# Talking a nanobody onto a HigA-family antitoxin

## The target and its site

Our target was an addiction module antidote protein of the HigA family, from an unclassified member of the Xanthomonadales; the sequence may be one domain of it. HigA proteins are the antitoxin halves of bacterial toxin-antitoxin pairs.

Target sequence: MATINKQRPPVHPGDILAEEFLLPMHMSQYRLAKECQMSPRHVNELVKRLRAVTAPTALALGKFFGVDPQWWMNLQSHYELELARRSTVVAKKVARVKPFANAA

The site is mostly helical and greasy, with F21, P24, M25, F65, W71 and L75 exposed to the binder. E20 adds negative charge, H26 and H78 sit toward the edges, and G66 and V67 lie in a loop.

The binder was a nanobody, a single antibody domain that reaches its target mainly through three loops, CDR1, CDR2 and CDR3. Numbers run sequentially along each chain.

Starting nanobody: QVQLQESGGGLVQSGGSLRLSCAASRNDLKVLVMGWYRQAPGNQRELVASIIPNGLTSYVDSVKGRFTISRDIAENTVYLQMNSLNPEDTAVYYCKGSYISSYGYHVYWGKGTQVTVSS

In silico complex, binder last:
Amino acid sequence: MATINKQRPPVHPGDILAEEFLLPMHMSQYRLAKECQMSPRHVNELVKRLRAVTAPTALALGKFFGVDPQWWMNLQSHYELELARRSTVVAKKVARVKPFANAA
Amino acid sequence: QVQLQESGGGLVQSGGSLRLSCAASRNDLKVLVMGWYRQAPGNQRELVASIIPNGLTSYVDSVKGRFTISRDIAENTVYLQMNSLNPEDTAVYYCKGSYISSYGYHVYWGKGTQVTVSS
């Protein structure tokens, strides 16, 4: 019941960075920034869901944590698509789009 | 969906050892972030140990030197070796796995296994 009535934001790559890497490893945002050649503000904005993961950031995070950089790009793409699906403006535009109906 | 099944819990006297196991039913462990969490009555669930895909491990301070997380990629199983147990380690221990795919972020929890350490 409660979960049906609550709208939770789509999972942002920053949420994963904080919850799956920084928190379990007891790593500060400051240390991550230094290790990945990013400013502390950049890391803070990622964790706060205010900045997208770009390919350069994905490469840095991937190398540092030993994960495929594609993971970070996949999270970003999924977040953007989910956010767009929840947008009424986007939904109205997409509703006008017709499937390609070329007969087989 | 991934199913995680814990085993190895039980009663043990103070100073004793237990080895917990968490078998994953699907995904390859080398692509999962795996962790052990515990929850004692009246407390919030807390992280105990984690291992990330590249094999790096981390531990909460209260278990460092006593607990070891490891994995067997071939058996798709994660372990928690718990030595020098004391009554404060009494809790339900949960295995957590998380996975990042082109379809997003996936989190899986086991059902938990009880560890009771008697004085």

In the starting model, CDR2 covered much of the greasy surface. I52 packed on F21 and F65, L56 on M25, and N54 hydrogen-bonded to the backbone of F65. In CDR3, K96 formed a salt bridge with E20, S98 and Y105 hydrogen-bonded to the same glutamate, and I100 packed on W71 and L75. From the framework, L47 packed on P24.

A word on evidence: nothing here was measured. The structures are models, and each change in binding is a structure prediction model's judgment of that variant's interface. Every step started from the best design so far.

## The greasy floor: F21, F65 and W71

The first step paired V33L in CDR1 with N54S in CDR2. V33 made only light contact with the target's E20 and F21. N54 hydrogen-bonded through its side chain to the backbone of F65 and packed on F65 and G66. Together the swaps were predicted to be neutral, so neither was kept. L33 packed on E20, F21 and W71, while S54 kept the hydrogen bond and the G66 contact but gave up its packing on F65. Perhaps the larger residue at 33 made up for the smaller one at 54.

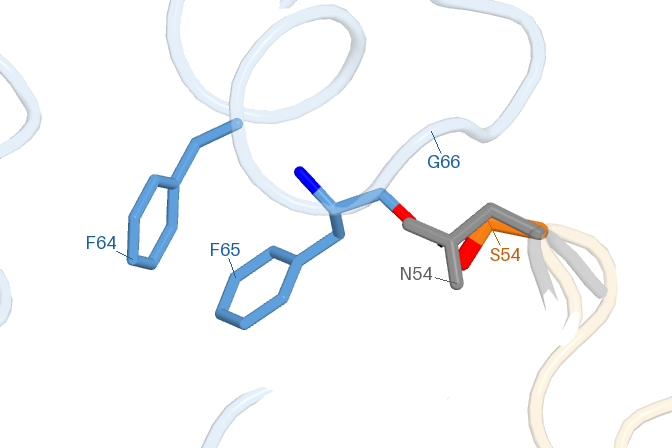
Close-up of N54S, with the old side chain gray, the new one orange, and the target's F64, F65 and G66 blue. The close-ups each come from a single predicted structure, whose polar contacts are dashed; only those that persist from model to model count as bonds in the text.

Next came two neighbors in CDR3, I100A and S101L. I100 packed on W71 and L75; S101 only grazed N74. This pair ranked far better, and both swaps were carried forward. A100 still packed on W71, and the backbone of residue 101 now hydrogen-bonded to W71. The whole binder shifted, bringing L32 of CDR1 onto F21, V67 and W71. In exchange, I52 left F21, P53 left V67, and N54 lost its hydrogen bond to F65. A smaller residue at 100 may have let the binder settle differently, but the step doesn't separate the two swaps.

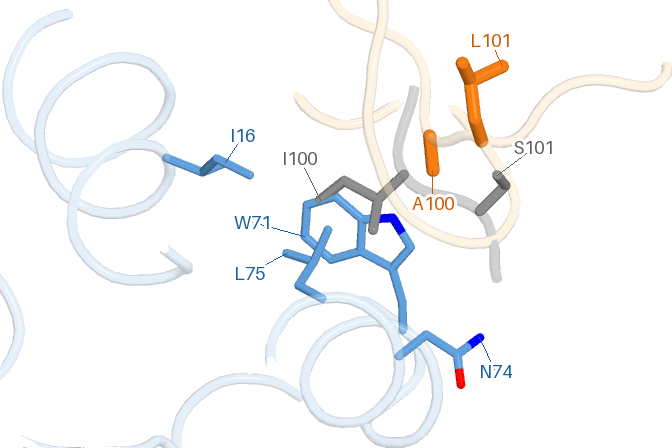
Close-up of I100A and S101L, with the target's I16, W71, N74 and L75.

## CDR2 along P24, M25 and H26

We then moved to CDR2 with S50F and I52M. S50 packed on P24 and hydrogen-bonded to its backbone, and I52 packed on M25 and F65. The double swap was predicted to be strongly deleterious, and the best design so far stood. The model could not settle on a reliable placement for the variant, so there are no new contacts to read. The likeliest problem is size, since phenylalanine is far bulkier than the serine it replaced against P24.

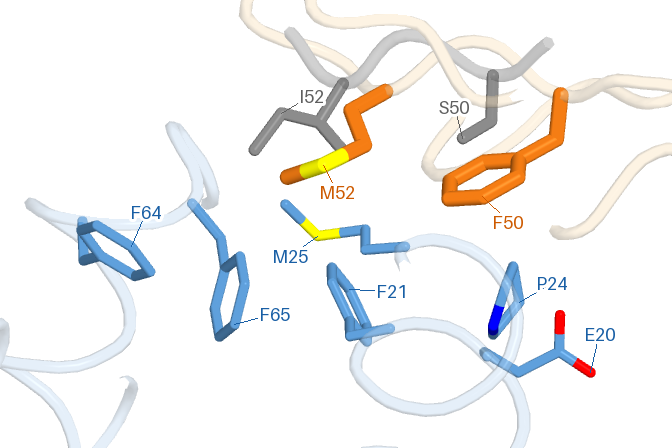
Close-up of S50F and I52M, with the target's E20, F21, P24, M25, F64 and F65.

The following step combined S58Q in CDR2 with S98Y in CDR3. S58 packed on M25 and hydrogen-bonded both to that residue's backbone and to H26, while S98 hydrogen-bonded to E20. By the model, this variant was much less likely to bind, and it was dropped. Its pose was too uncertain to show what replaced those contacts. Both new side chains are much larger than serine, which may have made them hard to fit, though the step can't say which did the harm.

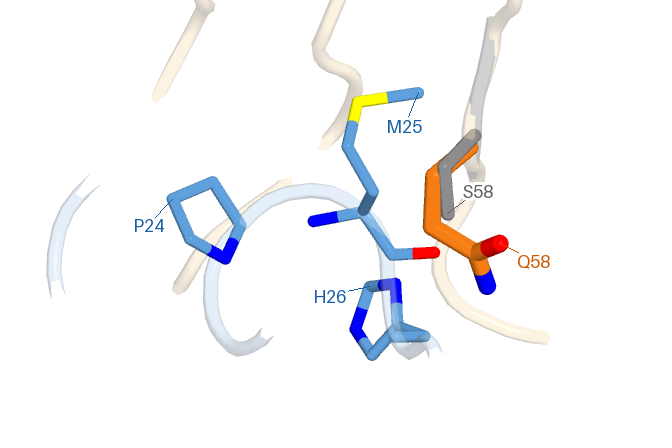
Close-up of S58Q, laid onto the earlier design's pose, with the target's P24, M25 and H26.

L32A and S58L were tried together next. L32 was the CDR1 leucine resting on F21, V67 and W71; S58 still had its contacts with M25 and H26. The pair ranked far worse, so L32 and S58 stayed. Once more the modelled pose was unreliable. Alanine offers much less greasy surface than leucine, so a weakened hold on the aromatic residues is a fair guess, with S58L as a possible accomplice.

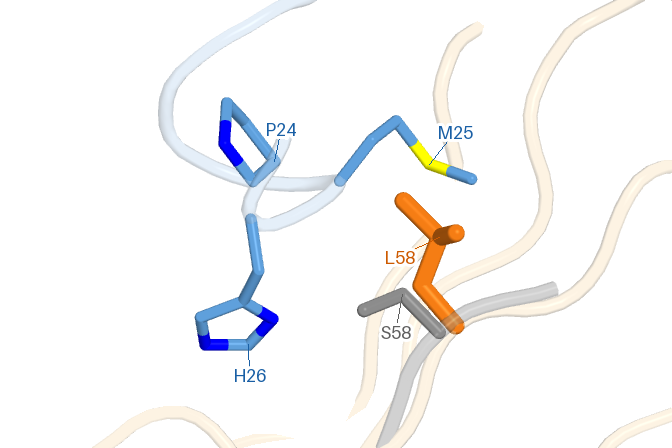
Close-up of S58L, laid onto the earlier design's pose, with the target's P24, M25 and H26.

Then came two charged residues in CDR2, S50D and T57R. S50 offered its packing and hydrogen bond at P24, and T57 only brushed M25. The step was predicted to weaken binding severely, and neither swap was retained. D50 packed on P24 and M25 but no longer hydrogen-bonded to the P24 backbone; R57 touched M25 as lightly as the threonine had. A negative charge set against greasy neighbors is a plausible cost, although these local changes look small beside so large a drop.

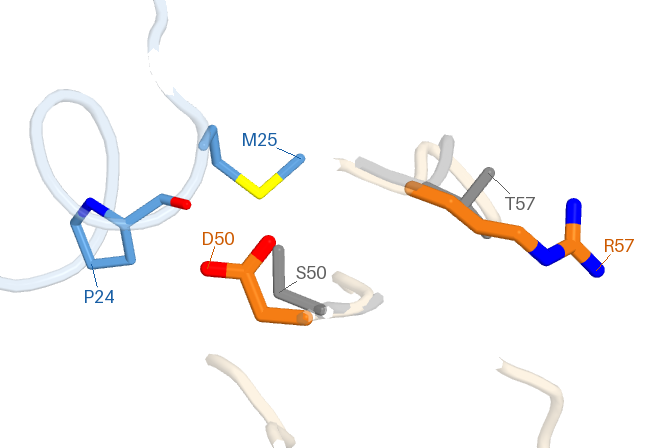
Close-up of S50D and T57R, with the target's P24 and M25.

## Between the G66 loop and the acidic E20

P53Y in CDR2 was joined by Y105R in CDR3. P53 packed on G66, while Y105 packed on I16 and E20 and hydrogen-bonded to E20. This combination ranked worse, and the best design so far was unchanged. On paper the new residues did well: Y53 packed on F21 and hydrogen-bonded to the F65 backbone, and R105 formed salt bridges with E19 and E20. But L32 lost F21 and V67, and V33 moved from F21 to E20. My reading is that the added polar contacts didn't repay the lost greasy packing.

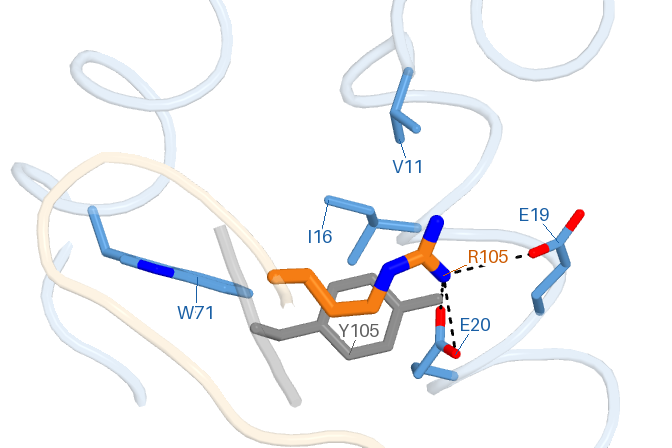
Close-up of Y105R, with the target's V11, I16, E19, E20 and W71.

V33L returned, this time with G104S in CDR3. V33 now packed on F21, and the backbone of G104 hydrogen-bonded to W71. The pair was predicted to be beneficial, and both swaps joined the best design so far. L33 packed on P24 and M25, and S104 kept the backbone hydrogen bond to W71, while Y105 lost its hydrogen bond to E20. Leucine's extra greasy surface suits P24 and M25, but G104S came along too, so the credit is shared.

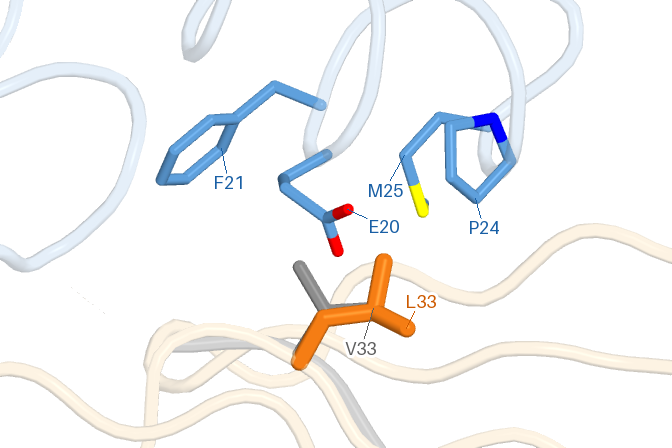
Close-up of V33L, with the target's E20, F21, P24 and M25.

## CDR2 over M25, F65 and G66

Next, I52S and P53V changed adjacent CDR2 positions. I52 packed on M25 and F65, and P53 lay lightly against F65, G66 and V67. Ranking about level with its parent, the variant was not adopted. S52 retained only a faint contact with M25, but V53 packed on G66, as did N54, and L56 gained F64. Those gains may have balanced the greasy contact lost at 52.

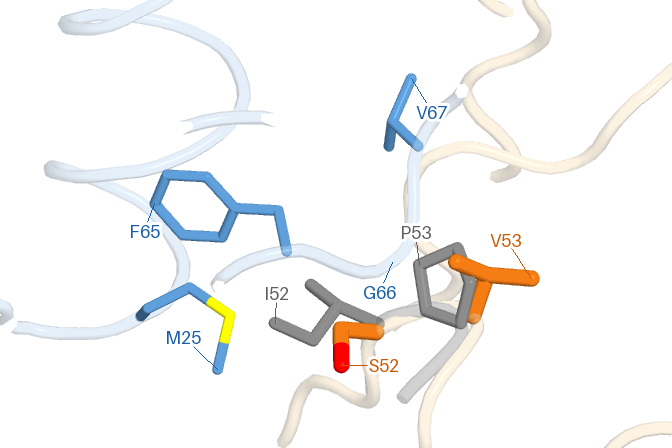
Close-up of I52S and P53V, with the target's M25, F65, G66 and V67.

The next step tried I52V, a gentler trim, alongside a second appearance of N54S. I52 still packed on M25 and F65; N54 packed on F65 and hydrogen-bonded to the backbone of F64. By the model, the new pair was more likely to bind, and both swaps were carried forward. V52 held the same two neighbors. S54 kept its packing and its side-chain hydrogen bond, and added a backbone-to-backbone hydrogen bond with F65, while L56 reached F64. Two slightly smaller residues may simply have fit more closely here, with no way to rank their shares.

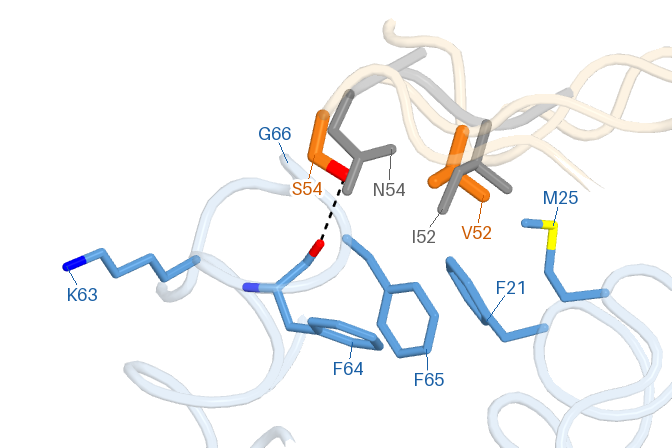
Close-up of I52V and N54S, with the target's F21, M25, K63, F64, F65 and G66.

S54N then put the original asparagine back, together with S104R in CDR3. S54 had the contacts with F64 and F65 just described, and S104 gave its backbone hydrogen bond to W71. The result was predicted to be deleterious, so both serines remained. Yet N54 reproduced every listed contact of S54, R104 kept the bond to W71, and P53 even gained V67. The contacts don't explain the decline.

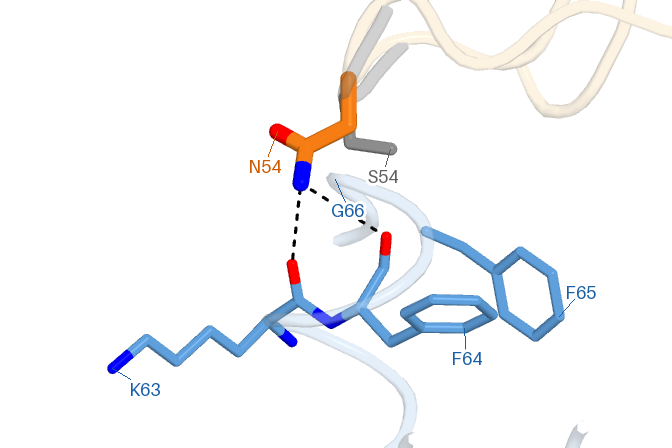
Close-up of S54N, with the target's K63, F64, F65 and G66.

## From H26 to H78

S58M and Y103T touched opposite ends of the site. S58 still packed on M25 and hydrogen-bonded to its backbone and to H26; Y103 packed on N74 and H78. The model saw no real difference, and the swaps were set aside. M58 packed on M25 and H26 without the hydrogen bonds, and T103 kept H78 but left N74. Methionine's greasy surface may have offset the lost polar contacts.

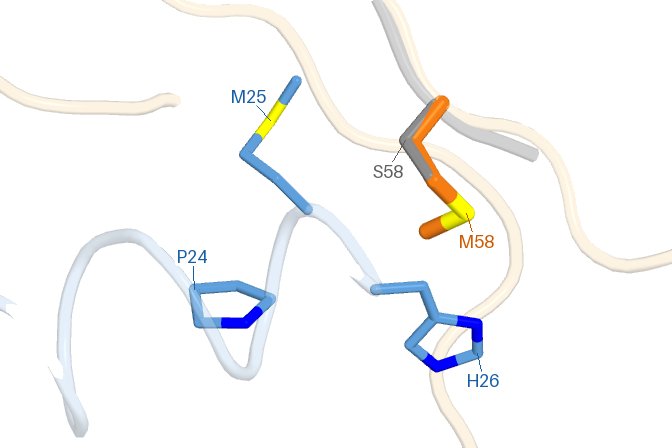
Close-up of S58M, with the target's P24, M25 and H26.

V52K was paired with Y103H. V52 packed on M25 and F65, and Y103 on N74 and H78. This one ranked far worse and went no further. K52 hydrogen-bonded to the backbone of E20 and packed on F21 and M25, but not on F65; L32 lost F21, and L33 lost M25. H103 kept both of its predecessor's neighbors. Suspicion therefore falls on the lysine, whose charge is a poor match for a greasy patch, though the pair was never split.

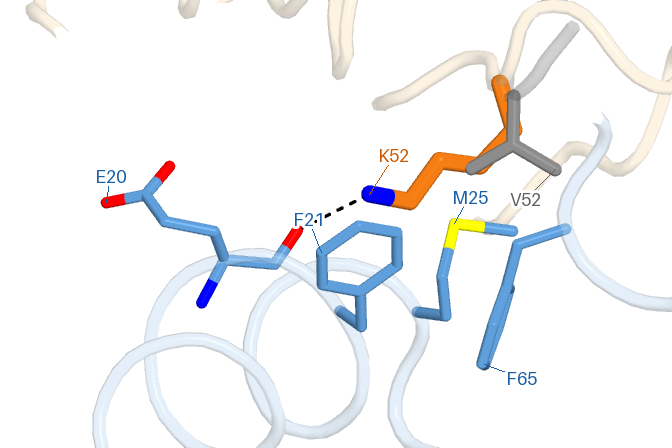
Close-up of V52K, with the target's E20, F21, M25 and F65.

## The core contacts revisited

L32R came with another trial of S58L. L32 packed on F21, V67 and W71, and S58 made its usual contacts with M25 and H26. Binding was predicted to weaken drastically, leaving the best design so far as it was. The model gave no trustworthy placement. A charged arginine is a likely misfit among F21, V67 and W71, but S58L may have contributed.

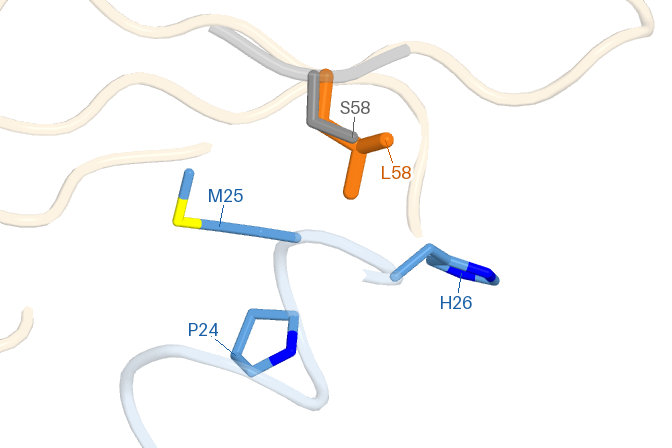
Close-up of S58L, with the target's P24, M25 and H26.

S54L was then combined with Y105M. S54 had its hydrogen bonds to F64 and F65 and its packing on F65; Y105 packed on I16 and E20. The variant ranked far worse and was discarded. L54 packed on F65 and G66 but made neither hydrogen bond, and M105 added W71 to its neighbors. Around them, V52 lost F65, P53 lost G66, and L56 lost F64. Leucine's side chain can't hydrogen-bond, which may be part of the cost at 54.

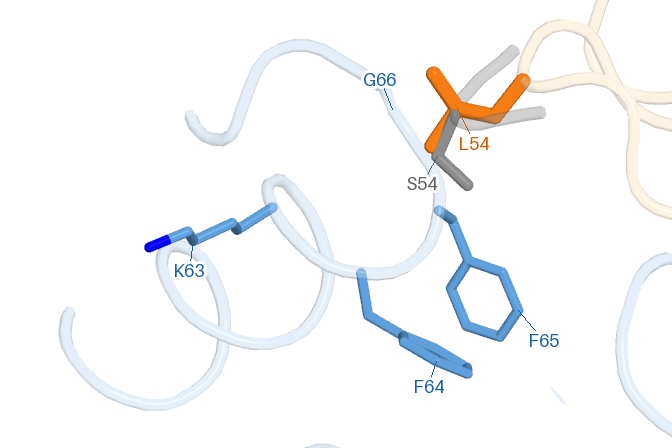
Close-up of S54L, with the target's K63, F64, F65 and G66.

L32F and V52T went in together. L32 sat on F21, V67 and W71, and V52 on M25 and F65. By the model this pair was much less likely to bind, and both original residues stayed. With no dependable pose, the contacts can't tell us why. Phenylalanine is greasy enough for the spot, so its larger, flat ring may be what didn't fit.

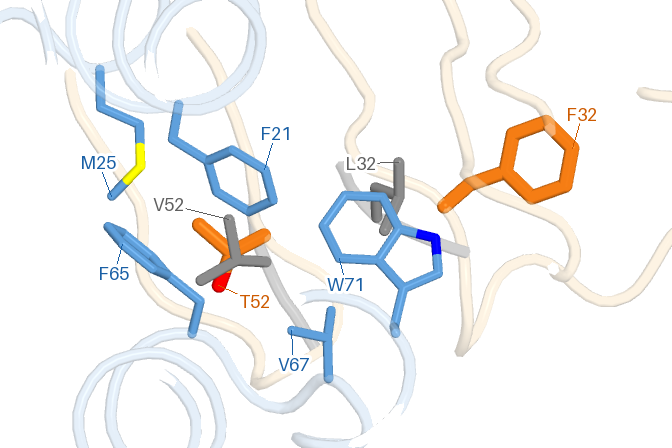
Close-up of L32F and V52T, with the target's F21, M25, F65, V67 and W71.

I51V and S58N made a milder CDR2 pair. I51 had no steady contact with the target, whereas S58 had its hydrogen bonds and packing at M25 and H26. The step was predicted to be neutral and was not carried on. V51 grazed M25, and N58 packed on M25 and H26 while hydrogen-bonding to the backbone of P24. Asparagine, also small and polar, probably served much as serine had.

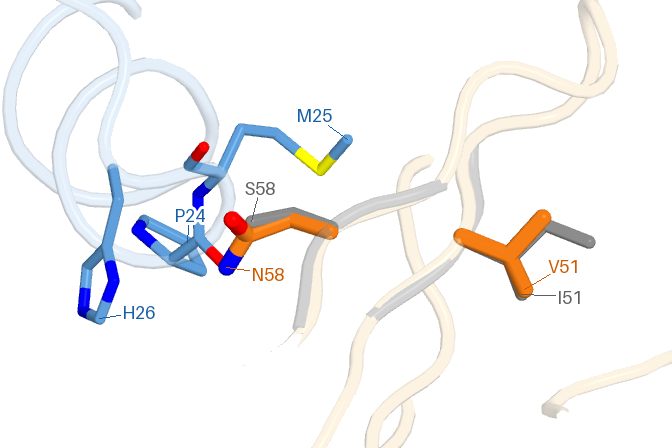
Close-up of I51V and S58N, with the target's P24, M25 and H26.

S102T and Y103H closed the series in CDR3. The backbone of S102 hydrogen-bonded to N74, and Y103 packed on N74 and H78. The variant ranked about the same, so the best design so far kept its serine and tyrosine. T102 preserved the backbone bond, and H103 held both neighbors and added a hydrogen bond to H78. Both swaps left the existing contacts in place, which fits the flat result.

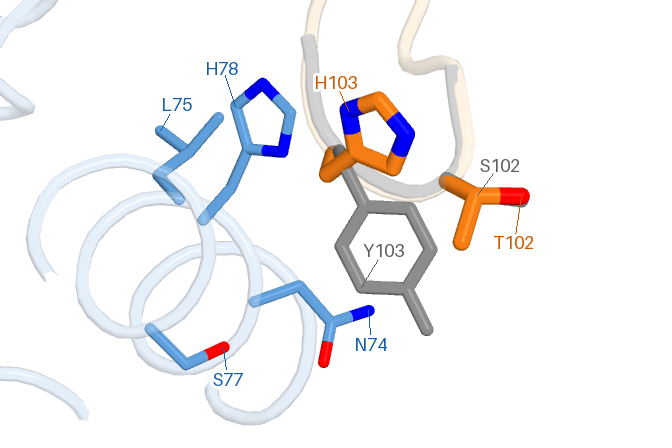
Close-up of S102T and Y103H, with the target's N74, L75, S77 and H78.

The overall best was therefore the design completed by I52V and N54S, on top of I100A, S101L, V33L and G104S. It ranked far better than the starting nanobody, with a confidently modelled interface.

Final nanobody: QVQLQESGGGLVQSGGSLRLSCAASRNDLKVLLMGWYRQAPGNQRELVASIVPSGLTSYVDSVKGRFTISRDIAENTVYLQMNSLNPEDTAVYYCKGSYALSYSYHVYWGKGTQVTVSS

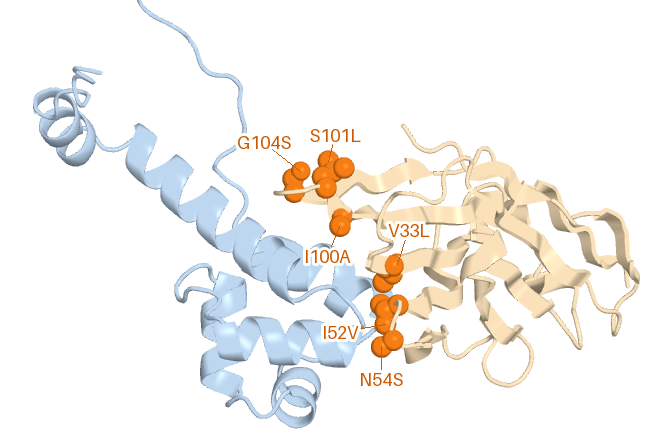
The whole final complex, with the target pale blue, the binder pale orange, and the side chains that differ from the start shown as orange spheres.

## What this target wants from a binder

The predictions favor a greasy center with small, polar residues around it. At 32, leucine covers F21, V67 and W71; alanine, arginine and phenylalanine all came with steep predicted losses, though always alongside another swap. At 33, leucine is a sound choice against P24 and M25, having been neutral in one pairing and beneficial in another.

Position 52 favors a modest greasy residue such as valine over M25 and F65. Serine was tolerated with P53V, while methionine, lysine and threonine each appeared in a pair that fared far worse. Lysine is the one to avoid with most confidence.

Serine suits 50, beside P24; bulky phenylalanine and charged aspartate both coincided with large losses. At 54, serine or asparagine can hydrogen-bond to the target's backbone near F64 and F65, and leucine looks like a poor replacement. Position 58 is more forgiving: asparagine and methionine were neutral there, while the failures with glutamine and leucine came with changes at other contact positions.

In CDR3, alanine at 100 and leucine at 101 go together with the better pose, and the backbone around 101 to 104 holds W71 and N74. Position 103 tolerates change, at least to threonine or histidine. K96 and S98 answer the charge of E20; K96 was never varied, and S98Y appeared only in a failed pair. Tyrosine at 105 is worth keeping, since arginine and methionine both came with losses, even though arginine gained salt bridges. That is the caution to take away: the predictions favor new polar contacts only when the greasy packing at the center survives.